# Mutating a nanobody against a Microvirga DUF2384 protein

The starting design is a 117-residue nanobody modelled against a DUF2384 domain-containing protein from Microvirga sp. VF16, possibly just one domain of it. All structures here are computed, so every effect on binding is a prediction and none is a measurement.

Target: MEAFTEAVAEAIAEHHRAGRSVYGTDADGDLCEFPPEGPLRKLSEVEVEIVLRVVDWAGSLEQAWAWYRRQALPGFGGLTADELVKHGRAEAVRSYLDRVGSGGFA

Starting nanobody: QVQLVESGGGLVQPGGSLRLSCAASRSIALIGAMGWYRQAPGKERESVASHPALAAPSYADSVKGRFTISRDNAKNTVYLQMNSLKPEDTAVYYCTTRIGRSRPPSWGQGTQVTVSS

Numbering is sequential along each chain, with no antibody scheme. The nanobody's I31 (CDR1) and L54 (CDR2) both form backbone hydrogen bonds with T25, on a target strand. Also in CDR1, I28 rests against the target's helical L52 and L61, and R26 pairs with its D56. From CDR3, R101 and R103 form salt bridges with the target's D30 and E45, respectively.

## Variant 1: I31F and L54F

Together, I31F and L54F are computed to be unfavorable. F31 trades the target's L61 for G24, V48 and L52, while F54 spreads onto a wider patch including F4, I12 and V22. Both keep their backbone bonds to T25, but the nanobody's A33 loses its own. The rings may shift the loops along the strand, though neither can be blamed individually.

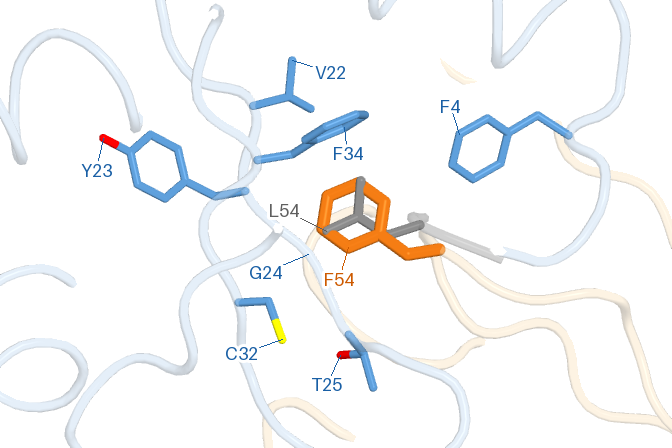
L54F among target F4, V22, C32 and F34, with the old side chain gray, the new one orange and target residues blue. The close-ups each come from a single predicted structure, whose polar contacts are dashed; a bond that most other predictions lack is treated as absent in the text.

## Variant 2: P52Y and G100A

Combining P52Y in CDR2 with G100A in CDR3 is computed to be strongly unfavorable. Originally, P52 lies against the target's T25 and G100 grazes its L31. The variant has no reliable placement on the target, so there are no new contacts to interpret.

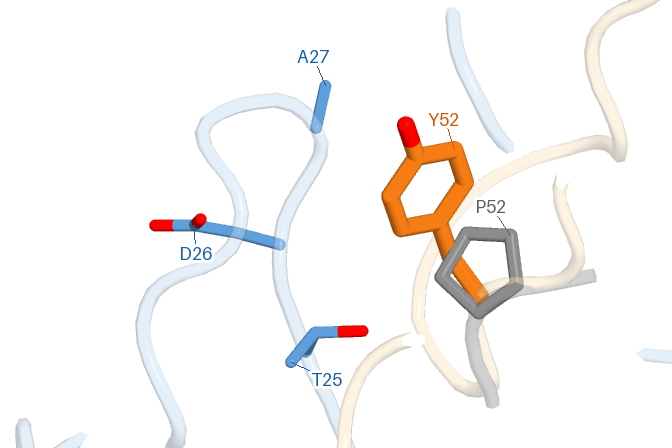
P52Y beside target T25, D26 and A27.

## Variant 3: L54Y and G100L

The pairing of L54Y and G100L is computed to be roughly neutral. Y54 gains the target's I12, V22 and Y23 but leaves C32, and L100 reaches the helix at E45, V48 and E49. The backbones of the nanobody's R101 and S102 now bond to E45, while R103 loses that salt bridge. Gains and losses may cancel.

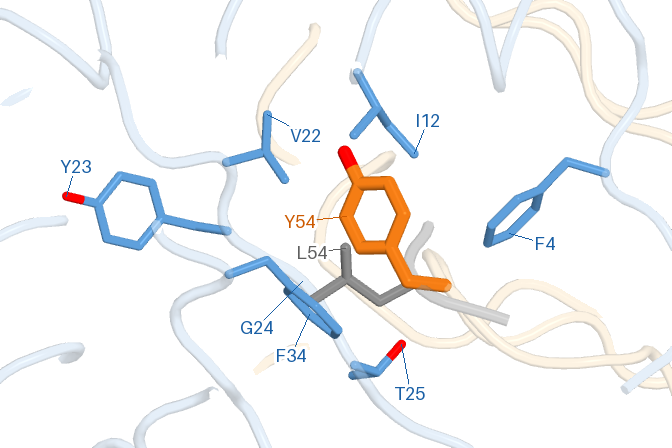
L54Y with target I12, V22, Y23 and F34.

## Variant 4: Y59V

Y59V is computed to make little difference. Neither side chain at this CDR2 position keeps steady contact with the target, which probably explains why. The nanobody's G32 picks up a backbone hydrogen bond to the target's T25 without apparent benefit, and the starting design remains the best design so far.

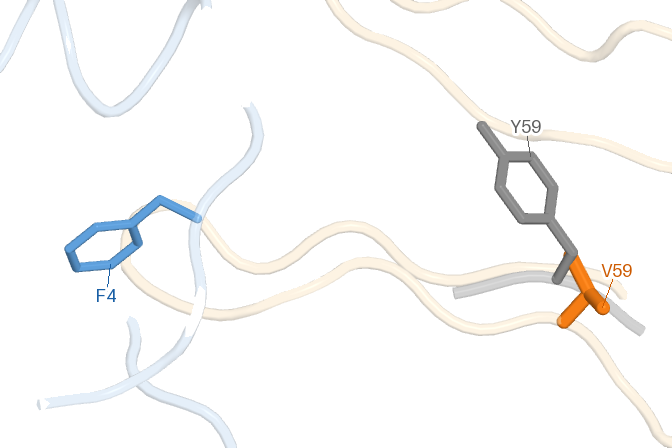
Y59V shown with target F4.

## Variant 5: P52H and R101E

With P52H and R101E, the change is computed to be highly unfavorable, and no dependable binding arrangement emerges. R101 had paired with the target's D30 and bonded to the D28 backbone. Glutamate could be repelled by this acidic stretch, but the proline lost from beside T25 is another possible cause.

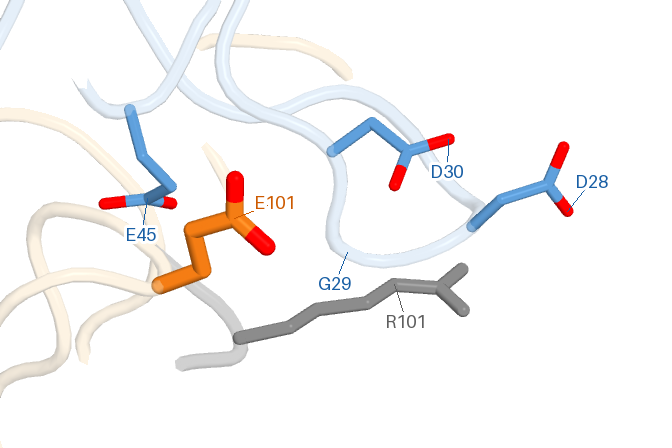
R101E, overlaid on the earlier design's pose, near target D28, D30 and E45.

## Variant 6: P52L

On its own, P52L is computed to be strongly unfavorable, again leaving the nanobody's position uncertain. Beyond touching the target's T25, proline restricts the backbone and may hold CDR2 in shape against the strand. Losing it could be enough to explain variants 2 and 5.

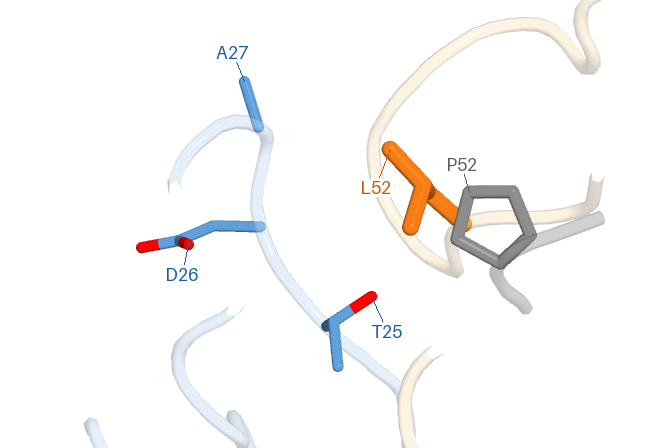
P52L next to target T25, D26 and A27.

## Variant 7: I31F and G100F

I31F with G100F is computed to be favorable, and this becomes the best design so far. Where glycine offered almost nothing, F100 covers the target's L31, E45, V48 and E49, plausibly burying nonpolar surface between strand and helix. F31 leaves the target's L31 and gains G24, V48 and L52.

As in variant 3, the R101 and S102 backbones bond to the target's E45 while R103 lets go of it. This comparison cannot divide the credit between the rings.

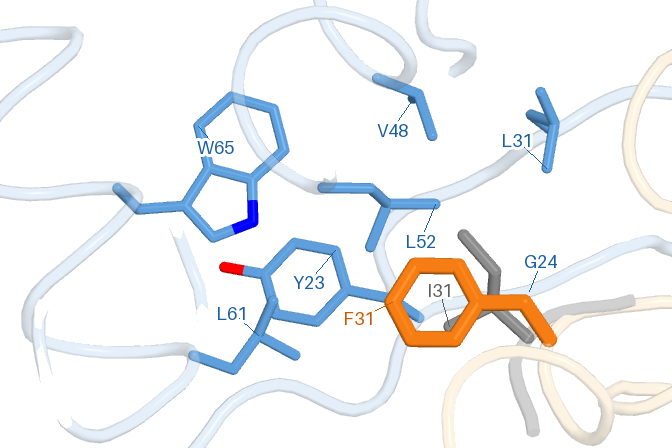
I31F among target Y23, V48, L52 and L61.

## Variant 8: L54D

L54D is computed to be unfavorable by a wide margin, with no trustworthy model of the complex. In the best design so far, L54 nestles among the target's I12, V22, G24 and C32. Aspartate would bring a charge into this largely nonpolar patch, probably giving up water without finding a partner.

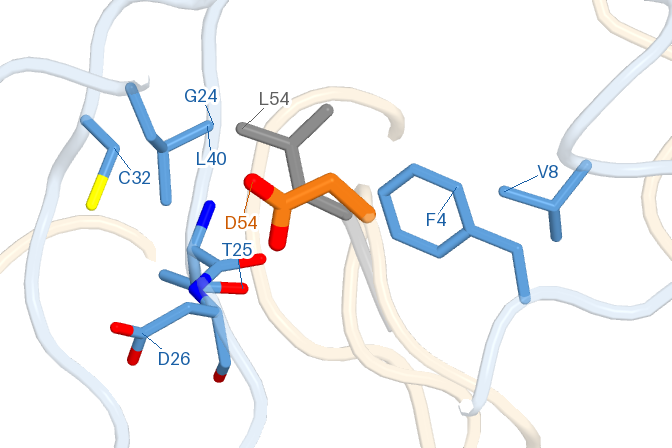
L54D, superimposed on the earlier design's pose, near target F4, G24, C32 and L40.

## Variant 9: F100R

The mutation F100R is computed to be unfavorable. Arginine forms a salt bridge with the target's E45 and lies along V48, E49 and L52, but gives up the ring's contact with L31. The nanobody's R101 also loses its backbone bond to E45, and F31 and L54 lose some packing. Apparently, complementary charge cannot replace the ring's fit.

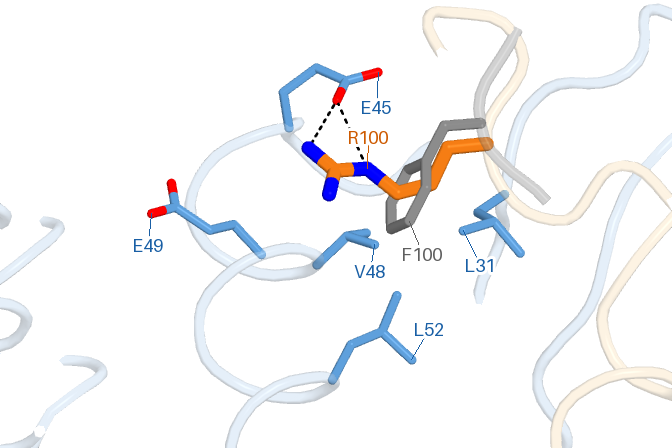
F100R beside target L31, E45, V48 and E49.

## Variant 10: A55G

In CDR2, A55G is computed to be favorable and is carried forward alongside F31 and F100. Alanine sat against the target's D26 and A27, whereas glycine only brushes A3, F4 and A27. The nanobody's L54 gains the target's F34, while I28 loses L52. Removing the methyl group may let the loop settle so that L54 fits better.

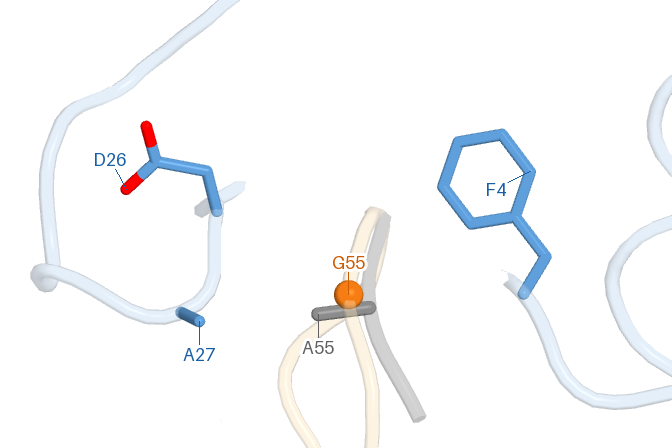
A55G near target F4, D26 and A27.

## Variant 11: F100R with G55 present

On this updated background, F100R is computed to be strongly unfavorable. The ring that spanned the target's L31 and the helix around V48 is gone, and this time no credible pose results. The direction agrees with variant 9, but the contacts don't explain the larger penalty.

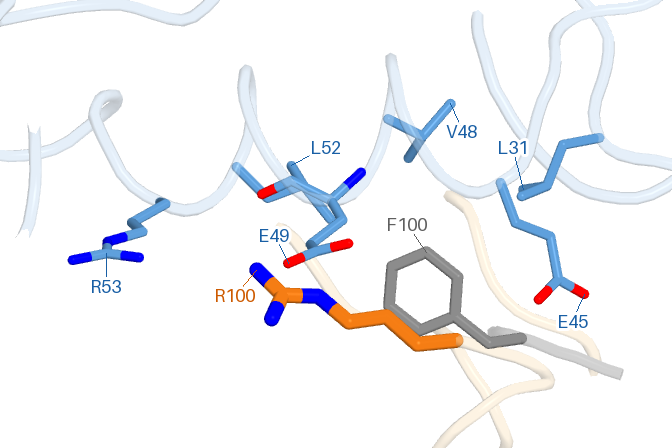
F100R, placed on the earlier design's pose, with target L31, E45, V48 and L52.

## Variant 12: F31I

Restoring isoleucine with F31I is computed to be favorable, giving a new best design so far that retains G55 and F100. I31 keeps the target's G24 and L61 and the backbone pairing with T25, but gives up Y23, V48, L52 and another bond to T25.

Meanwhile, the nanobody's I28 and F100 both gain the target's L52, so the smaller residue may make room for its neighbors. In hindsight, F100 probably drove the gain in variant 7.

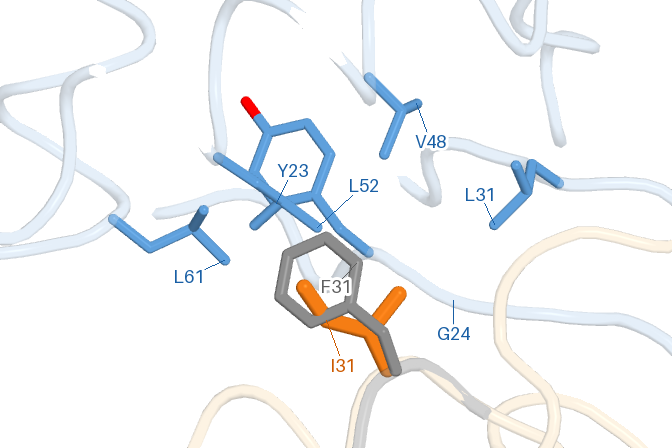
F31I among target Y23, G24, L52 and L61.

## Variant 13: P52Y and F100H

Introducing P52Y and F100H together is computed to be highly unfavorable. Y52 keeps proline's contacts with the target's D26 and A27 and adds T25, but the smaller, more polar H100 retains only V48. The nanobody's A33 and R101 lose backbone bonds to T25 and E45, respectively, although I31 and I99 gain bonds to T25. Either mutation could be responsible.

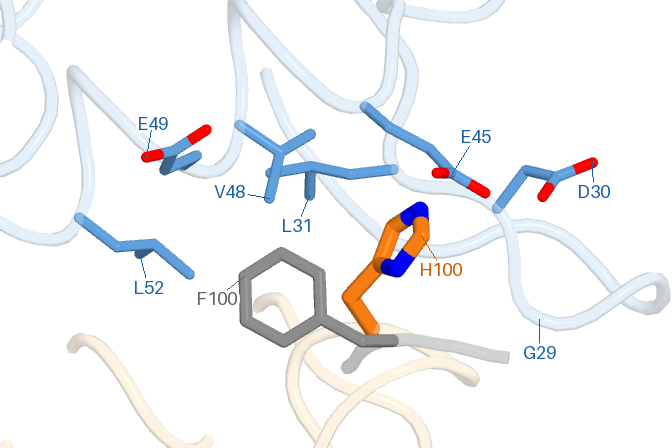
F100H with target L31, E45, V48 and L52.

## Variant 14: I28V

For I28V, the effect is computed to be about neutral, so isoleucine stays. Both residues rest against the target's L52, suggesting that a slightly shorter branched hydrophobic side chain serves this CDR1 contact equally well.

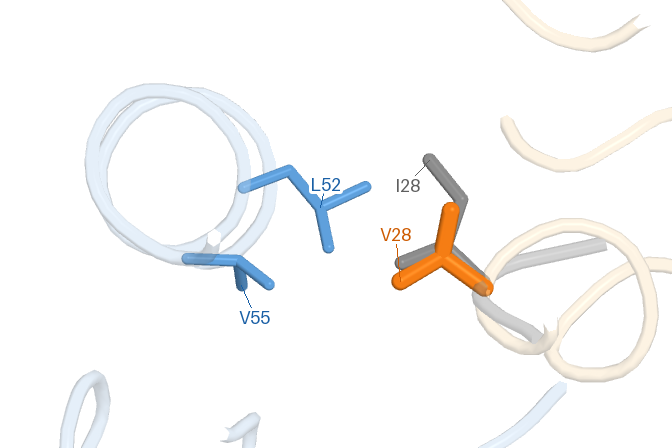
I28V beside target L52 and V55.

## Variant 15: A33V and R103Y

A33V plus R103Y is computed to be very unfavorable. V33 touches the target's T25 but lacks alanine's backbone bond to it. R103, which by now pairs with the target's E49, becomes a tyrosine that merely skims E45.

The nanobody's I31 and I99 gain bonds to T25, but I31 loses G24 and L54 loses V22 and F34. Crowding at the strand and the missing salt bridge are both plausible causes.

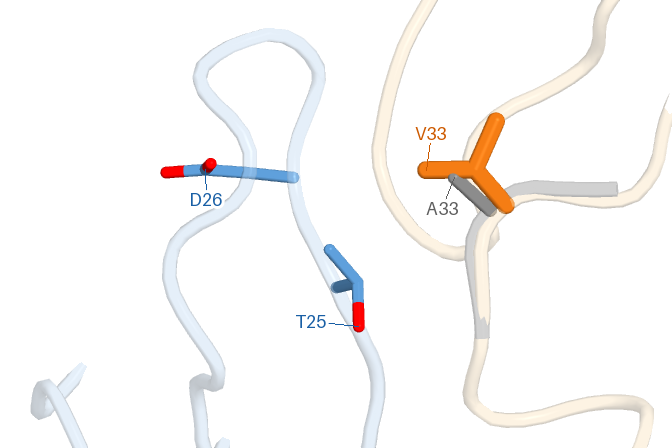
A33V next to target T25 and D26.

## Variant 16: I31T and R98L

The combination of I31T and R98L is computed to be strongly unfavorable, and the nanobody cannot be placed with confidence. Threonine would put a hydroxyl where I31 meets the target's G24 and L61. R98 had only slight contact with the target's T25 but might support CDR3's shape, so the cause is unresolved.

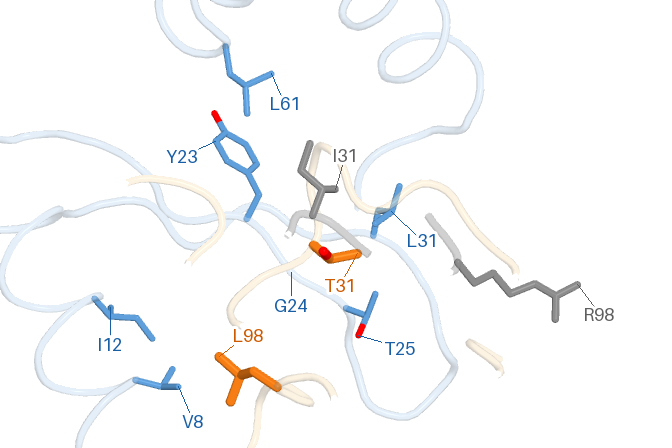
I31T and R98L with target G24, T25, L31 and L61.

## Variant 17: F100S

F100S is computed to be unfavorable to a large degree. Serine hydrogen-bonds to the target's E45 but abandons the ring's packing across L31, V48, E49 and L52. The nanobody's R101 gains contact with the target's G29, while I31 and L54 lose some of their strand contacts. A small polar side chain seems unable to fill this site.

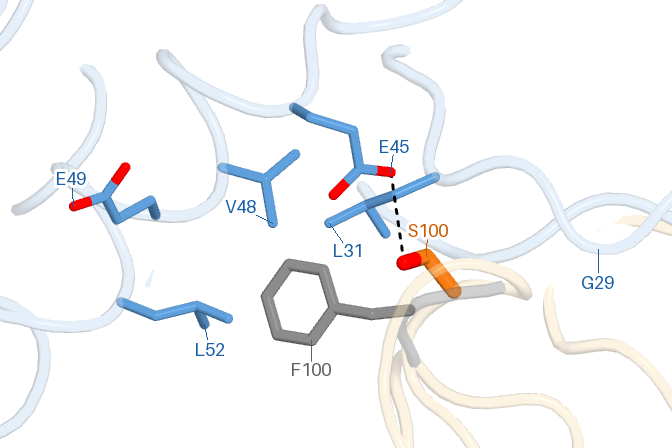
F100S near target L31, E45, V48 and L52.

## The resulting design and what the target wants

The best design overall is variant 12, which differs from the start only by A55G and G100F. It is predicted to bind far better, with a confidently modelled interface.

Final nanobody: QVQLVESGGGLVQPGGSLRLSCAASRSIALIGAMGWYRQAPGKERESVASHPALGAPSYADSVKGRFTISRDNAKNTVYLQMNSLKPEDTAVYYCTTRIFRSRPPSWGQGTQVTVSS

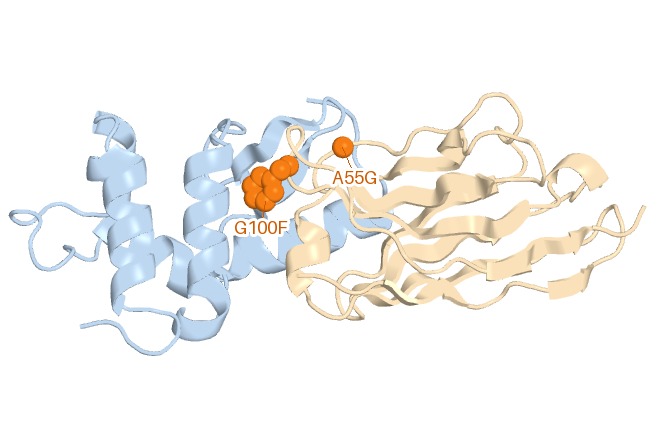
The final complex, with the target pale blue, the nanobody pale orange and side chains that differ from the start as orange spheres.

The predictions favor a nanobody that follows the target's strand, with the backbones of I31, A33, A53 and L54 bonding to T25. In CDR2, they favor proline at 52, glycine over alanine at 55, and leucine at 54 against the target's I12, V22, C32 and F34. Aromatics at 54 show no benefit in the pairs tried.

At nanobody position 100, the predictions favor phenylalanine, spanning the target's L31 and the helix from E45 to L52. With that ring present, isoleucine suits position 31 better than phenylalanine, and either isoleucine or valine works at 28. The nanobody's R26, R101 and R103 meet the target's D56, D30 and E49, though none was mutated alone.

The models argue against replacing the nanobody's P52, putting aspartate at 54, or exchanging F100 for arginine or serine. On this target, a new salt bridge or hydrogen bond is not predicted to make up for well-fitted nonpolar packing.